The target is an ankyrin repeat domain-containing protein from Flavobacterium.

Target sequence: MLKRKSLFILILTINVAFSQNTNCFDVARKGNLSDIKLLFDNDKNSVNAIDDKGSSMLILACYRGNQEVAQFLIENGANLNYVSNNGTALMACVFKSEFLLVDELIKKSVNLDLTDVNGLTALMLAVQFKNTEMVKKLLNAKANTTLKCKQNKTAFEYAVFSNNEEIINLLK

Starting binder sequence: MTIEEELDELDDQVASTPPPGPSGFIRLKIHRLRYRIAVAAENGGDPEEIAEMEEELAELEEIQRQQ

Folding the sequences together gives this model.
């Protein structure tokens, strides 16, 4: 049995979905600020929705470089530290070289040292990608350089393995 | 459809397959680069740019093998 207030909210939510003909994960990938505000106003918990592949809206927005939606999610209670099978929002931003979104995550004190299933951090990923500017950004934010992945390698050891002199020097 | 939109659709296809090990993002980067090379070759892209992409691809494939 639903209260009148709960029934009204359900009816309004249904009508918005039909009129918009979009889902929240499409909004995360390629929606605009108005789209995500509408979803959030209808259900504040939607910011932490997980799709059928285990990605959060924030991961999808970072993965697509959708800066407006990603910034909104960061400011409005998205779990910055959610770990999917494909890693974290921070790792998605490293993959896409989304420097401004990394700055926003750092500003909100994201855990820089979360790992994927193999113990890889965002810093190790930036080193493997030879993304020197991303390595600098993560080091300036005090990412832990001593963590070891499941292959018992640090970020420095990945840099030495790749023979990347500039990144080796940054990690010394 | 733009090349970036095609790459995003490729990422969705590749990500729906369970990735082996920690390198889901390495695997995605490899598939994106293979697609870019194929499009550039088909459309008569600059041979020097294609060669640079092929060198990058070889490096990423080596990283994947060592995981």
């Amino acid at each position: 049995m639903l209260k009148r207030k709960s029934l009204f909210i359900l009816i309004l939510t249904i009508n918005v979905a039909f009129s918009q003909n979009t889902n929240c994960f499409d909004v995360a990938r390629k929606g605009n600020l108005s789209d995500i505000k509408l979803l959030f106003d209808n259900d504040k918990n939607s910011v932490n929705a997980i799709d059928d592949k285990g990605s959060s809206m924030l991961i999808l927005a970072c993965y697509r470089g959708n800066q407006e939606v990603a910034q909104f999610l960061i400011e409005n209670g998205a779990n910055l530290n959610y770990v999917s099978n494909n890693g974290t929002a921070l790792m998605a931003c490293v993959f896409k070289s989304e420097f401004l979104l990394v700055d926003e995550l750092i500003k909100k004190s994201v855990n820089l040292d979360l790992t994927d299933v193999n113990g890889l951090t965002a810093l190790m990923l930036a080193v493997q990608f030879k993304n020197t500017e991303m390595v600098k950004k993560l080091l300036n934010a005090k990412a832990n350089t001593t963590l070891k992945c499941k292959q018992n390698k640090t970020a420095f050891e990945y840099a030495v393995f790749s023979n990347n002199e500039e990144i080796i020097n940054l990690l010394k | 459809m733009t090349i970036e939109e095609e790459l995003d659709e490729l990422d969705d296809q590749v990500a729906s397959t369970p990735p082996p090990g920690p390198s889901g993002f390495i695997r995605l980067k490899i598939h994106r680069l293979r697609y870019r090379i194929a499009v550039a070759a088909e459309n008569g892209g600059d041979p020097e740019e294609i060669a640079e992409m092929e060198e990058e691809l070889a490096e990423l494939e080596e990283i994947q093998r060592q995981q």

All structures and binding outcomes here come from a model, and none has been measured.

## Trial 1: E4K and P22Y

E4K reverses a charge in the binder's helix 1, and P22Y puts an aromatic ring in the following loop. The starting design has no reliable pose, so neither old residue has assignable contacts. The pair is predicted to diminish binding. The variant cannot be placed reliably either, so contacts offer no explanation, and the starting design remains the parent sequence.

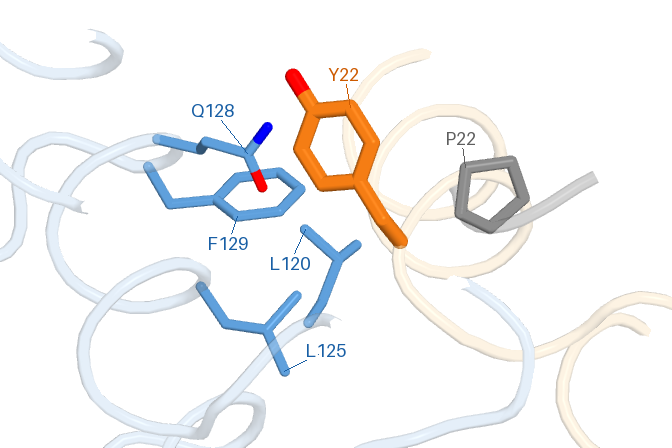
P22Y near target Leu120, Leu125, Gln128 and Phe129, with the old binder overlaid on the new pose (old side chain gray, new one orange, target residues blue). Dashes in these pictures mark polar contacts in a single prediction; the text goes by what most predictions agree on, which may be fewer bonds.

## Trial 2: K29R

K29R keeps the positive charge of binder Lys29, a helix 2 residue with no assignable contacts. It is predicted to boost binding greatly. The binder now docks confidently, with its Arg29 against target Phe129. The flat guanidinium group may suit that aromatic ring, though this contact need not explain the whole gain. K29R joins the parent sequence.

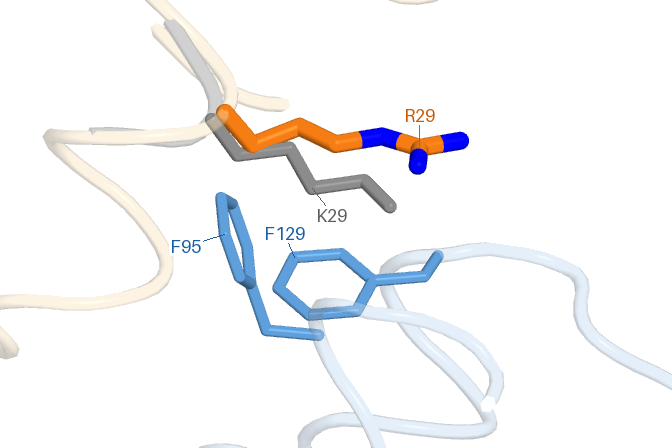
K29R near target Phe95 and Phe129, with the old binder overlaid on the new pose.

## Trial 3: D8Y and R32E

D8Y replaces a helix 1 aspartate that touches target Arg64 and forms a salt bridge with target Lys96. R32E replaces a helix 2 arginine lying on target Phe95, near the like charge of Lys96. By the model, this variant is far less likely to bind, and it has no dependable pose. Losing the salt bridge or the Phe95 packing may outweigh any relief of repulsion. Both substitutions are dropped.

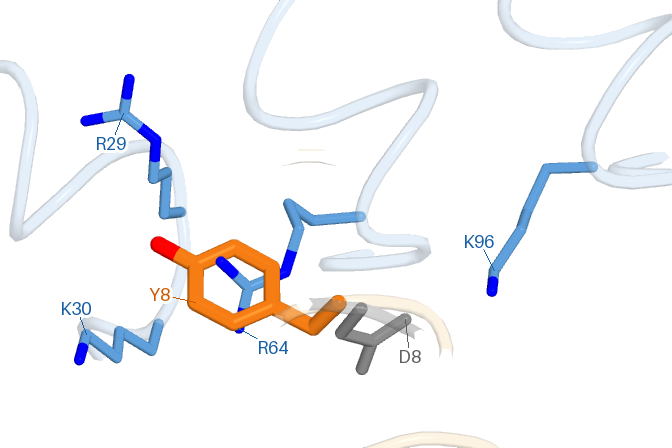
D8Y overlaid on the earlier pose, near target Arg29, Lys30, Arg64 and Lys96.

## Trial 4: Y35H and E59D

Y35H shrinks a helix 2 tyrosine that leans on and hydrogen-bonds to target Arg4. E59D shortens a helix 3 glutamate that pairs with target Lys130 and touches target Phe161 and Ser162. Together they are predicted to be very damaging, and the pose becomes uncertain. Either shorter side chain might fail to reach its partners. Neither is kept.

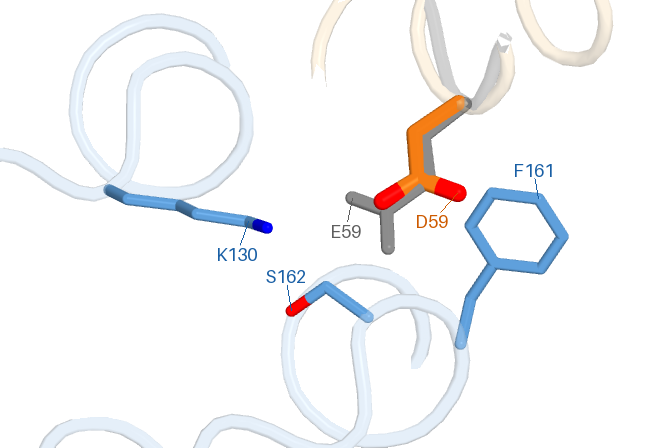
E59D overlaid on the earlier pose, near target Lys130, Phe161 and Ser162.

## Trial 5: S16D

S16D adds a negative charge in helix 1, where binder Ser16 rests against target Lys53. The substitution is predicted to impair binding. Asp16 still touches that lysine without forming a salt bridge, and the contacts do not explain the decline. The parent sequence stands.

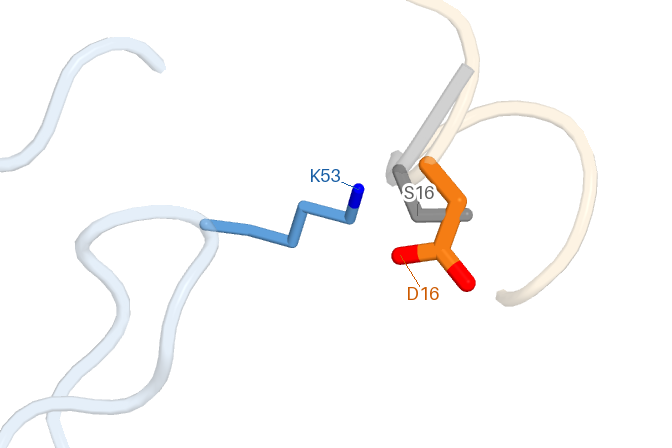
S16D beside target Lys53.

## Trial 6: Y35Q

Y35Q removes the helix 2 ring that packs against and hydrogen-bonds to target Arg4. This is predicted to diminish binding sharply, leaving no trustworthy pose. Glutamine can hydrogen-bond but lacks tyrosine's broad aromatic face, which may be what matters here and could also bear on the Y35H result. Binder Tyr35 stays.

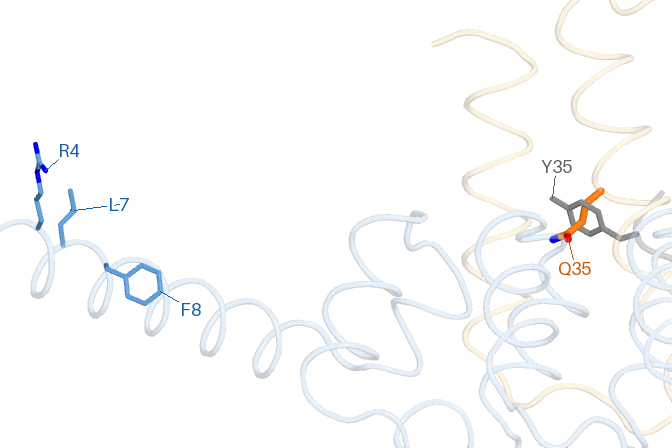
Y35Q near target Arg4, Leu7 and Phe8.

## Trial 7: A15M

A15M lengthens a helix 1 alanine that touches target Tyr63 and hydrogen-bonds through its backbone to target Asn86. The model predicts improved binding. Met15 lies against both residues, probably filling space that alanine leaves open. Binder Gly21 and Ser23 gain hydrogen bonds to target Asn118, and binder Arg27 gains one to Asn86. Meanwhile, binder Ser16 eases away from target Lys53, and binder Gln67 loses its bond to Asn118. A15M is carried forward.

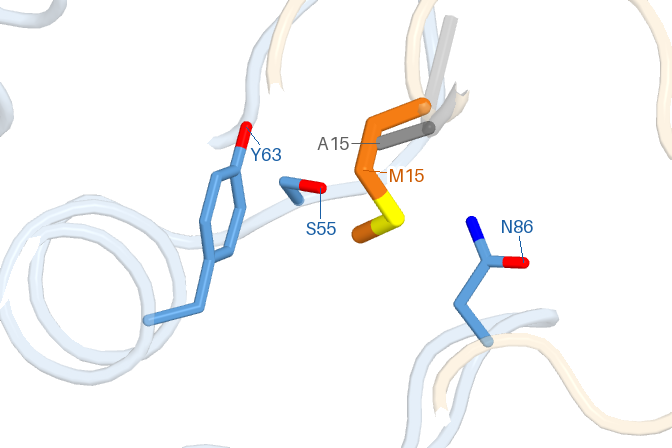
A15M near target Ser55, Tyr63 and Asn86.

## Trial 8: I26H and Q67H

I26H replaces a helix 2 isoleucine nestled against target Leu120 and Leu125, while Q67H replaces the binder's terminal glutamine, which touches target Asn118. The variant is less likely to bind, by the model. His26 trades the leucine contacts for a hydrogen bond to target Gln128, and His67 touches target Asn118 and Gln151. Binder Glu9 loses its salt bridge to target Arg64, and binder Ser23 its bond to Asn118. Lost hydrophobic packing is a plausible cause, though neither substitution is isolated. Both are discarded.

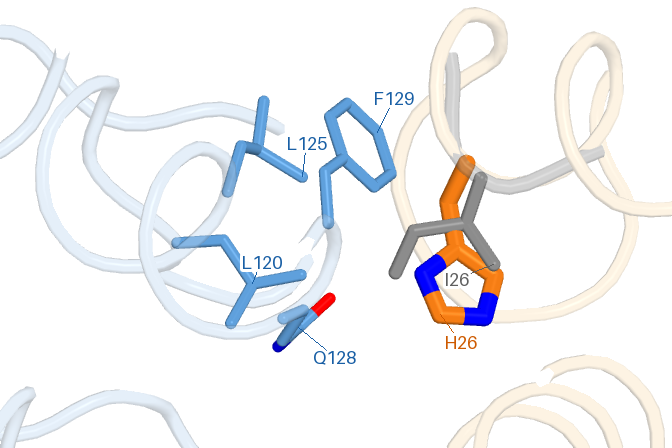
I26H near target Leu120, Leu125, Gln128 and Phe129.

## Trial 9: Q13E and G24L

Q13E charges a helix 1 glutamine that touches target Ile11 and hydrogen-bonds to target Asn15. G24L enlarges a helix 2 glycine that only grazes target Asn86. The pair is predicted to be tolerated, with no clear gain. Glu13 has no lasting target contact, while Leu24 packs against Asn86. Binder Met15 and Phe25 lose their packing there, and Phe25 also leaves target Tyr63, but binder Arg29 gains a hydrogen bond to the backbone of target Phe129. Gains and losses may cancel, and the parent sequence is unchanged.

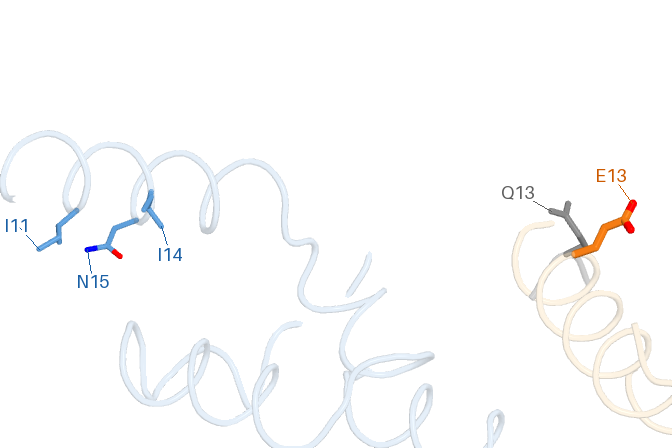
Q13E near target Ile11, Ile14 and Asn15.

## Trial 10: L28Y

L28Y puts a larger, more polar side chain in helix 2, where binder Leu28 sits against target Phe95. Binding is predicted to be severely impaired, and the model can no longer place the binder confidently. Tyrosine may be too bulky for this spot, so Leu28 is retained.

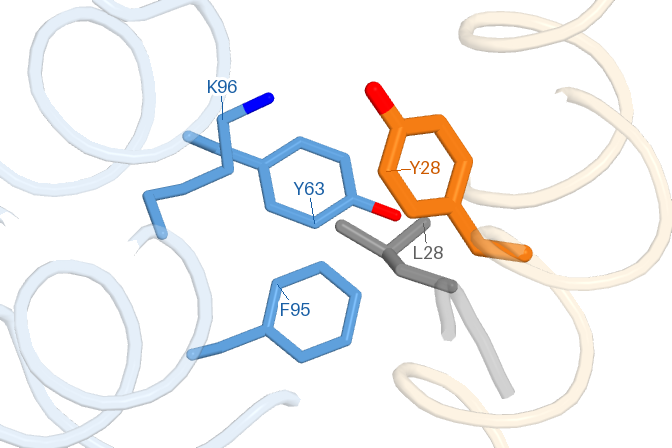
L28Y near target Tyr63, Phe95 and Lys96.

## Trial 11: S16D and P22K

S16D returns in helix 1, now with the loop substitution P22K. Binder Ser16 and Pro22 make only glancing contact with target Lys53 and Asn118, respectively. The combination is predicted to be highly advantageous. Asp16 settles against Lys53, while Lys22 just brushes target Val117 and Asn118. Hydrogen bonds form from the binder's Met15 backbone to target Asn86 and from its Gln67 to Asn118. Binder Phe25 leaves target Tyr63, and binder Arg27 loses its bond to Asn86.

Since S16D alone was unfavorable in an earlier parent sequence, the gain may reflect Lys22, the presence of Met15, or their interplay with Asp16. Both substitutions are kept.

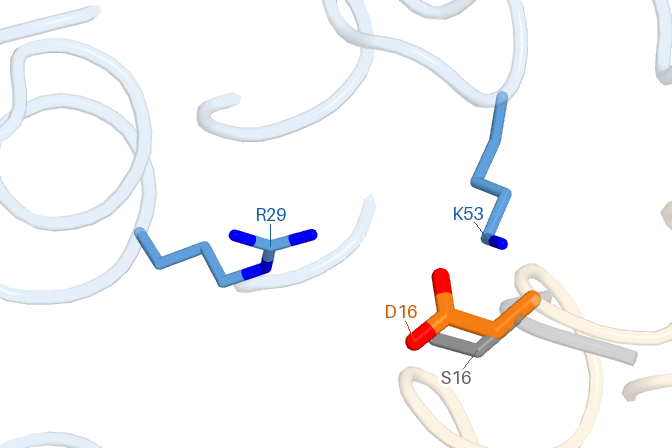
S16D near target Arg29 and Lys53.

## Trial 12: D11L and L60M

D11L replaces a helix 1 aspartate touching target Tyr63 and Phe95, and L60M replaces a helix 3 leucine touching target Gln128 and Phe129. The model finds this variant much less likely to bind and gives it no settled pose. Although both new side chains are hydrophobic, either may fit these aromatic surfaces poorly. Neither is adopted.

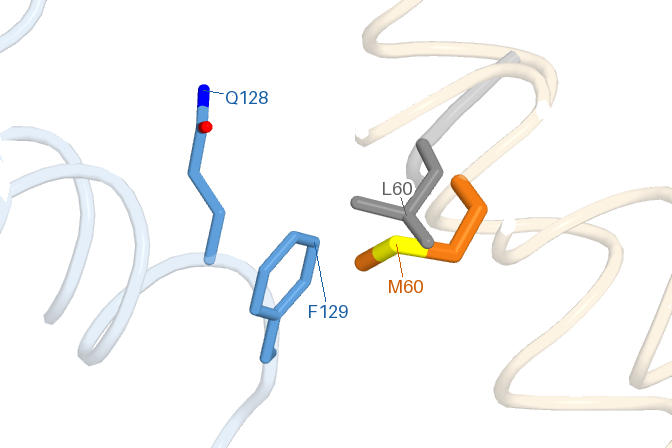
L60M near target Gln128 and Phe129.

## Trial 13: S23N and I63V

S23N enlarges a loop serine that hydrogen-bonds to target Asp116 and Asn118. I63V trims a helix 3 isoleucine that contacts target Gln128, Tyr158 and Phe161. The pair is predicted to be damaging. Asn23 keeps the Asp116 bond and touches target Leu125 but loses the Asn118 bond, while Val63 reaches only Tyr158. Nearby, binder Gly24 and Phe25 gain contacts, and binder Ile26 exchanges target Leu120 for Phe129. The lost bond or thinner packing could be responsible, and the parent sequence stays.

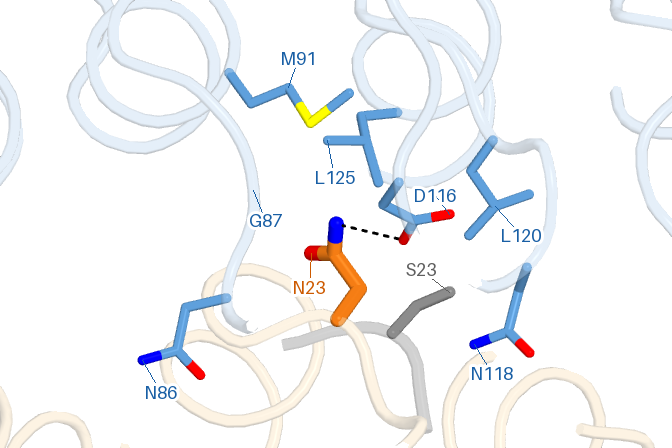
S23N near target Asn86, Asp116, Asn118, Leu120 and Leu125.

## Trial 14: V39L

V39L enlarges a helix 2 valine with no persistent target contact. Predicted binding is essentially unchanged. Leu39 also finds no steady partner, which probably explains the indifference, and it is not carried forward.

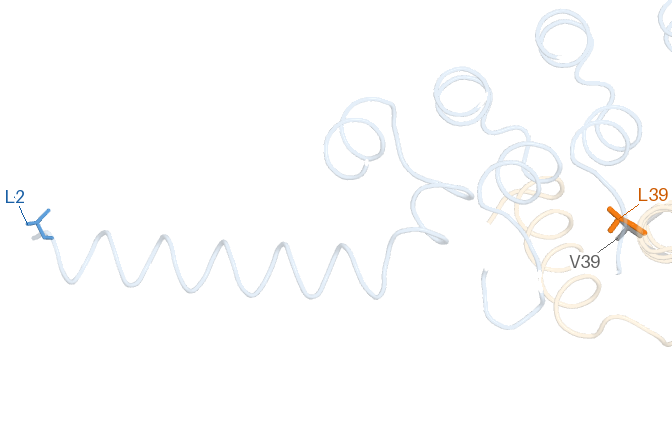
V39L with target Leu2.

## Trial 15: E59Q

E59Q neutralizes the helix 3 glutamate that forms a salt bridge with target Lys130 and touches target Phe161 and Ser162. It is predicted to be tolerated, leaving binding about level. Gln59 preserves the packing and hydrogen-bonds to Lys130 and the Ser162 backbone. Length and polarity may therefore matter more than charge, which also fits the trial containing E59D. The parent sequence keeps Glu59.

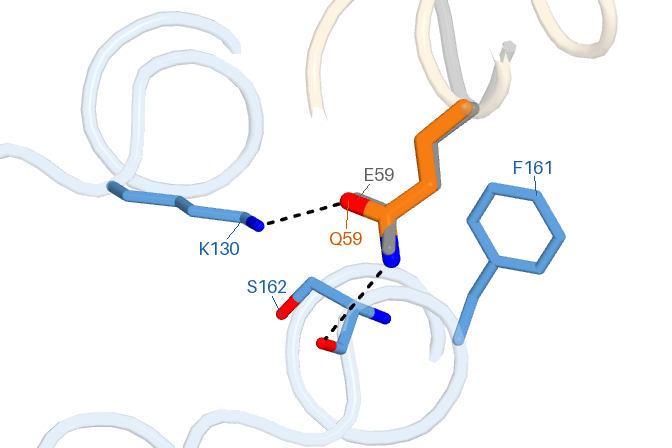
E59Q near target Lys130, Phe161 and Ser162.

## Trial 16: R29K

R29K restores the original lysine in helix 2, where binder Arg29 lies on target Phe129 and hydrogen-bonds to its backbone. By the model, the variant is about as likely to bind. Lys29 keeps the packing without the hydrogen bond. Arginine's earlier advantage thus seems to depend on context, perhaps because later substitutions now help hold the pose. The binder keeps Arg29.

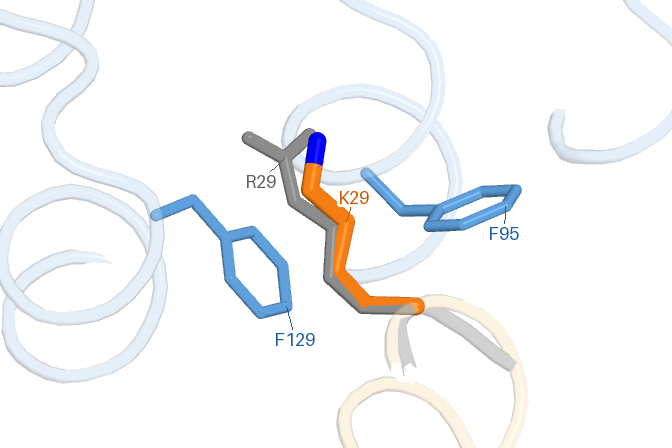
R29K near target Phe95 and Phe129.

## What the target wants from a binder

The best design carries A15M, S16D, P22K and K29R. It has a confidently modelled interface and is predicted to be far more likely to bind than the start.

Final binder sequence: MTIEEELDELDDQVMDTPPPGKSGFIRLRIHRLRYRIAVAAENGGDPEEIAEMEEELAELEEIQRQQ

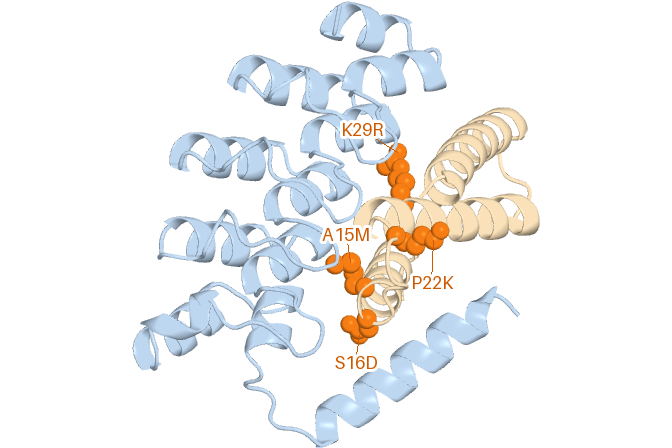
The final complex, with the target pale blue, the binder pale orange and side chains that differ from the start as orange spheres.

In binder helix 1, the predictions favor methionine at position 15, against target Tyr63 and Asn86. Around it, binder Asp8, Glu9 and Asp12 form salt bridges with the target's Lys96, Lys30, Arg29 and Arg64, and binder Asp11 touches target Tyr63 and Phe95. Binder Asp16 is favored only as tested alongside Met15 and Lys22.

In the loop and helix 2, the favored design uses a small hydrogen-bonding Ser23 beside target Asp116 and Asn118. Its hydrophobic Phe25, Ile26 and Leu28 cover target Met91, Phe95, Leu120 and Leu125, and its Arg32 also rests on Phe95. Binder position 29 meets target Phe129 and accepts arginine or lysine in the final background. In helix 3, the predictions favor a long polar residue at 59 facing target Lys130, with Leu60 and Ile63 covering target Gln128, Phe129, Tyr158 and Phe161.

The predictions argue against tyrosine at binder position 28 and against replacing binder Tyr35, even though it is not among the final contacts. More tentatively, since these came in pairs, they disfavor a polar residue at 26, shorter side chains at 59 or 63, and the substitutions tried at 8, 11, 23, 32 and 60.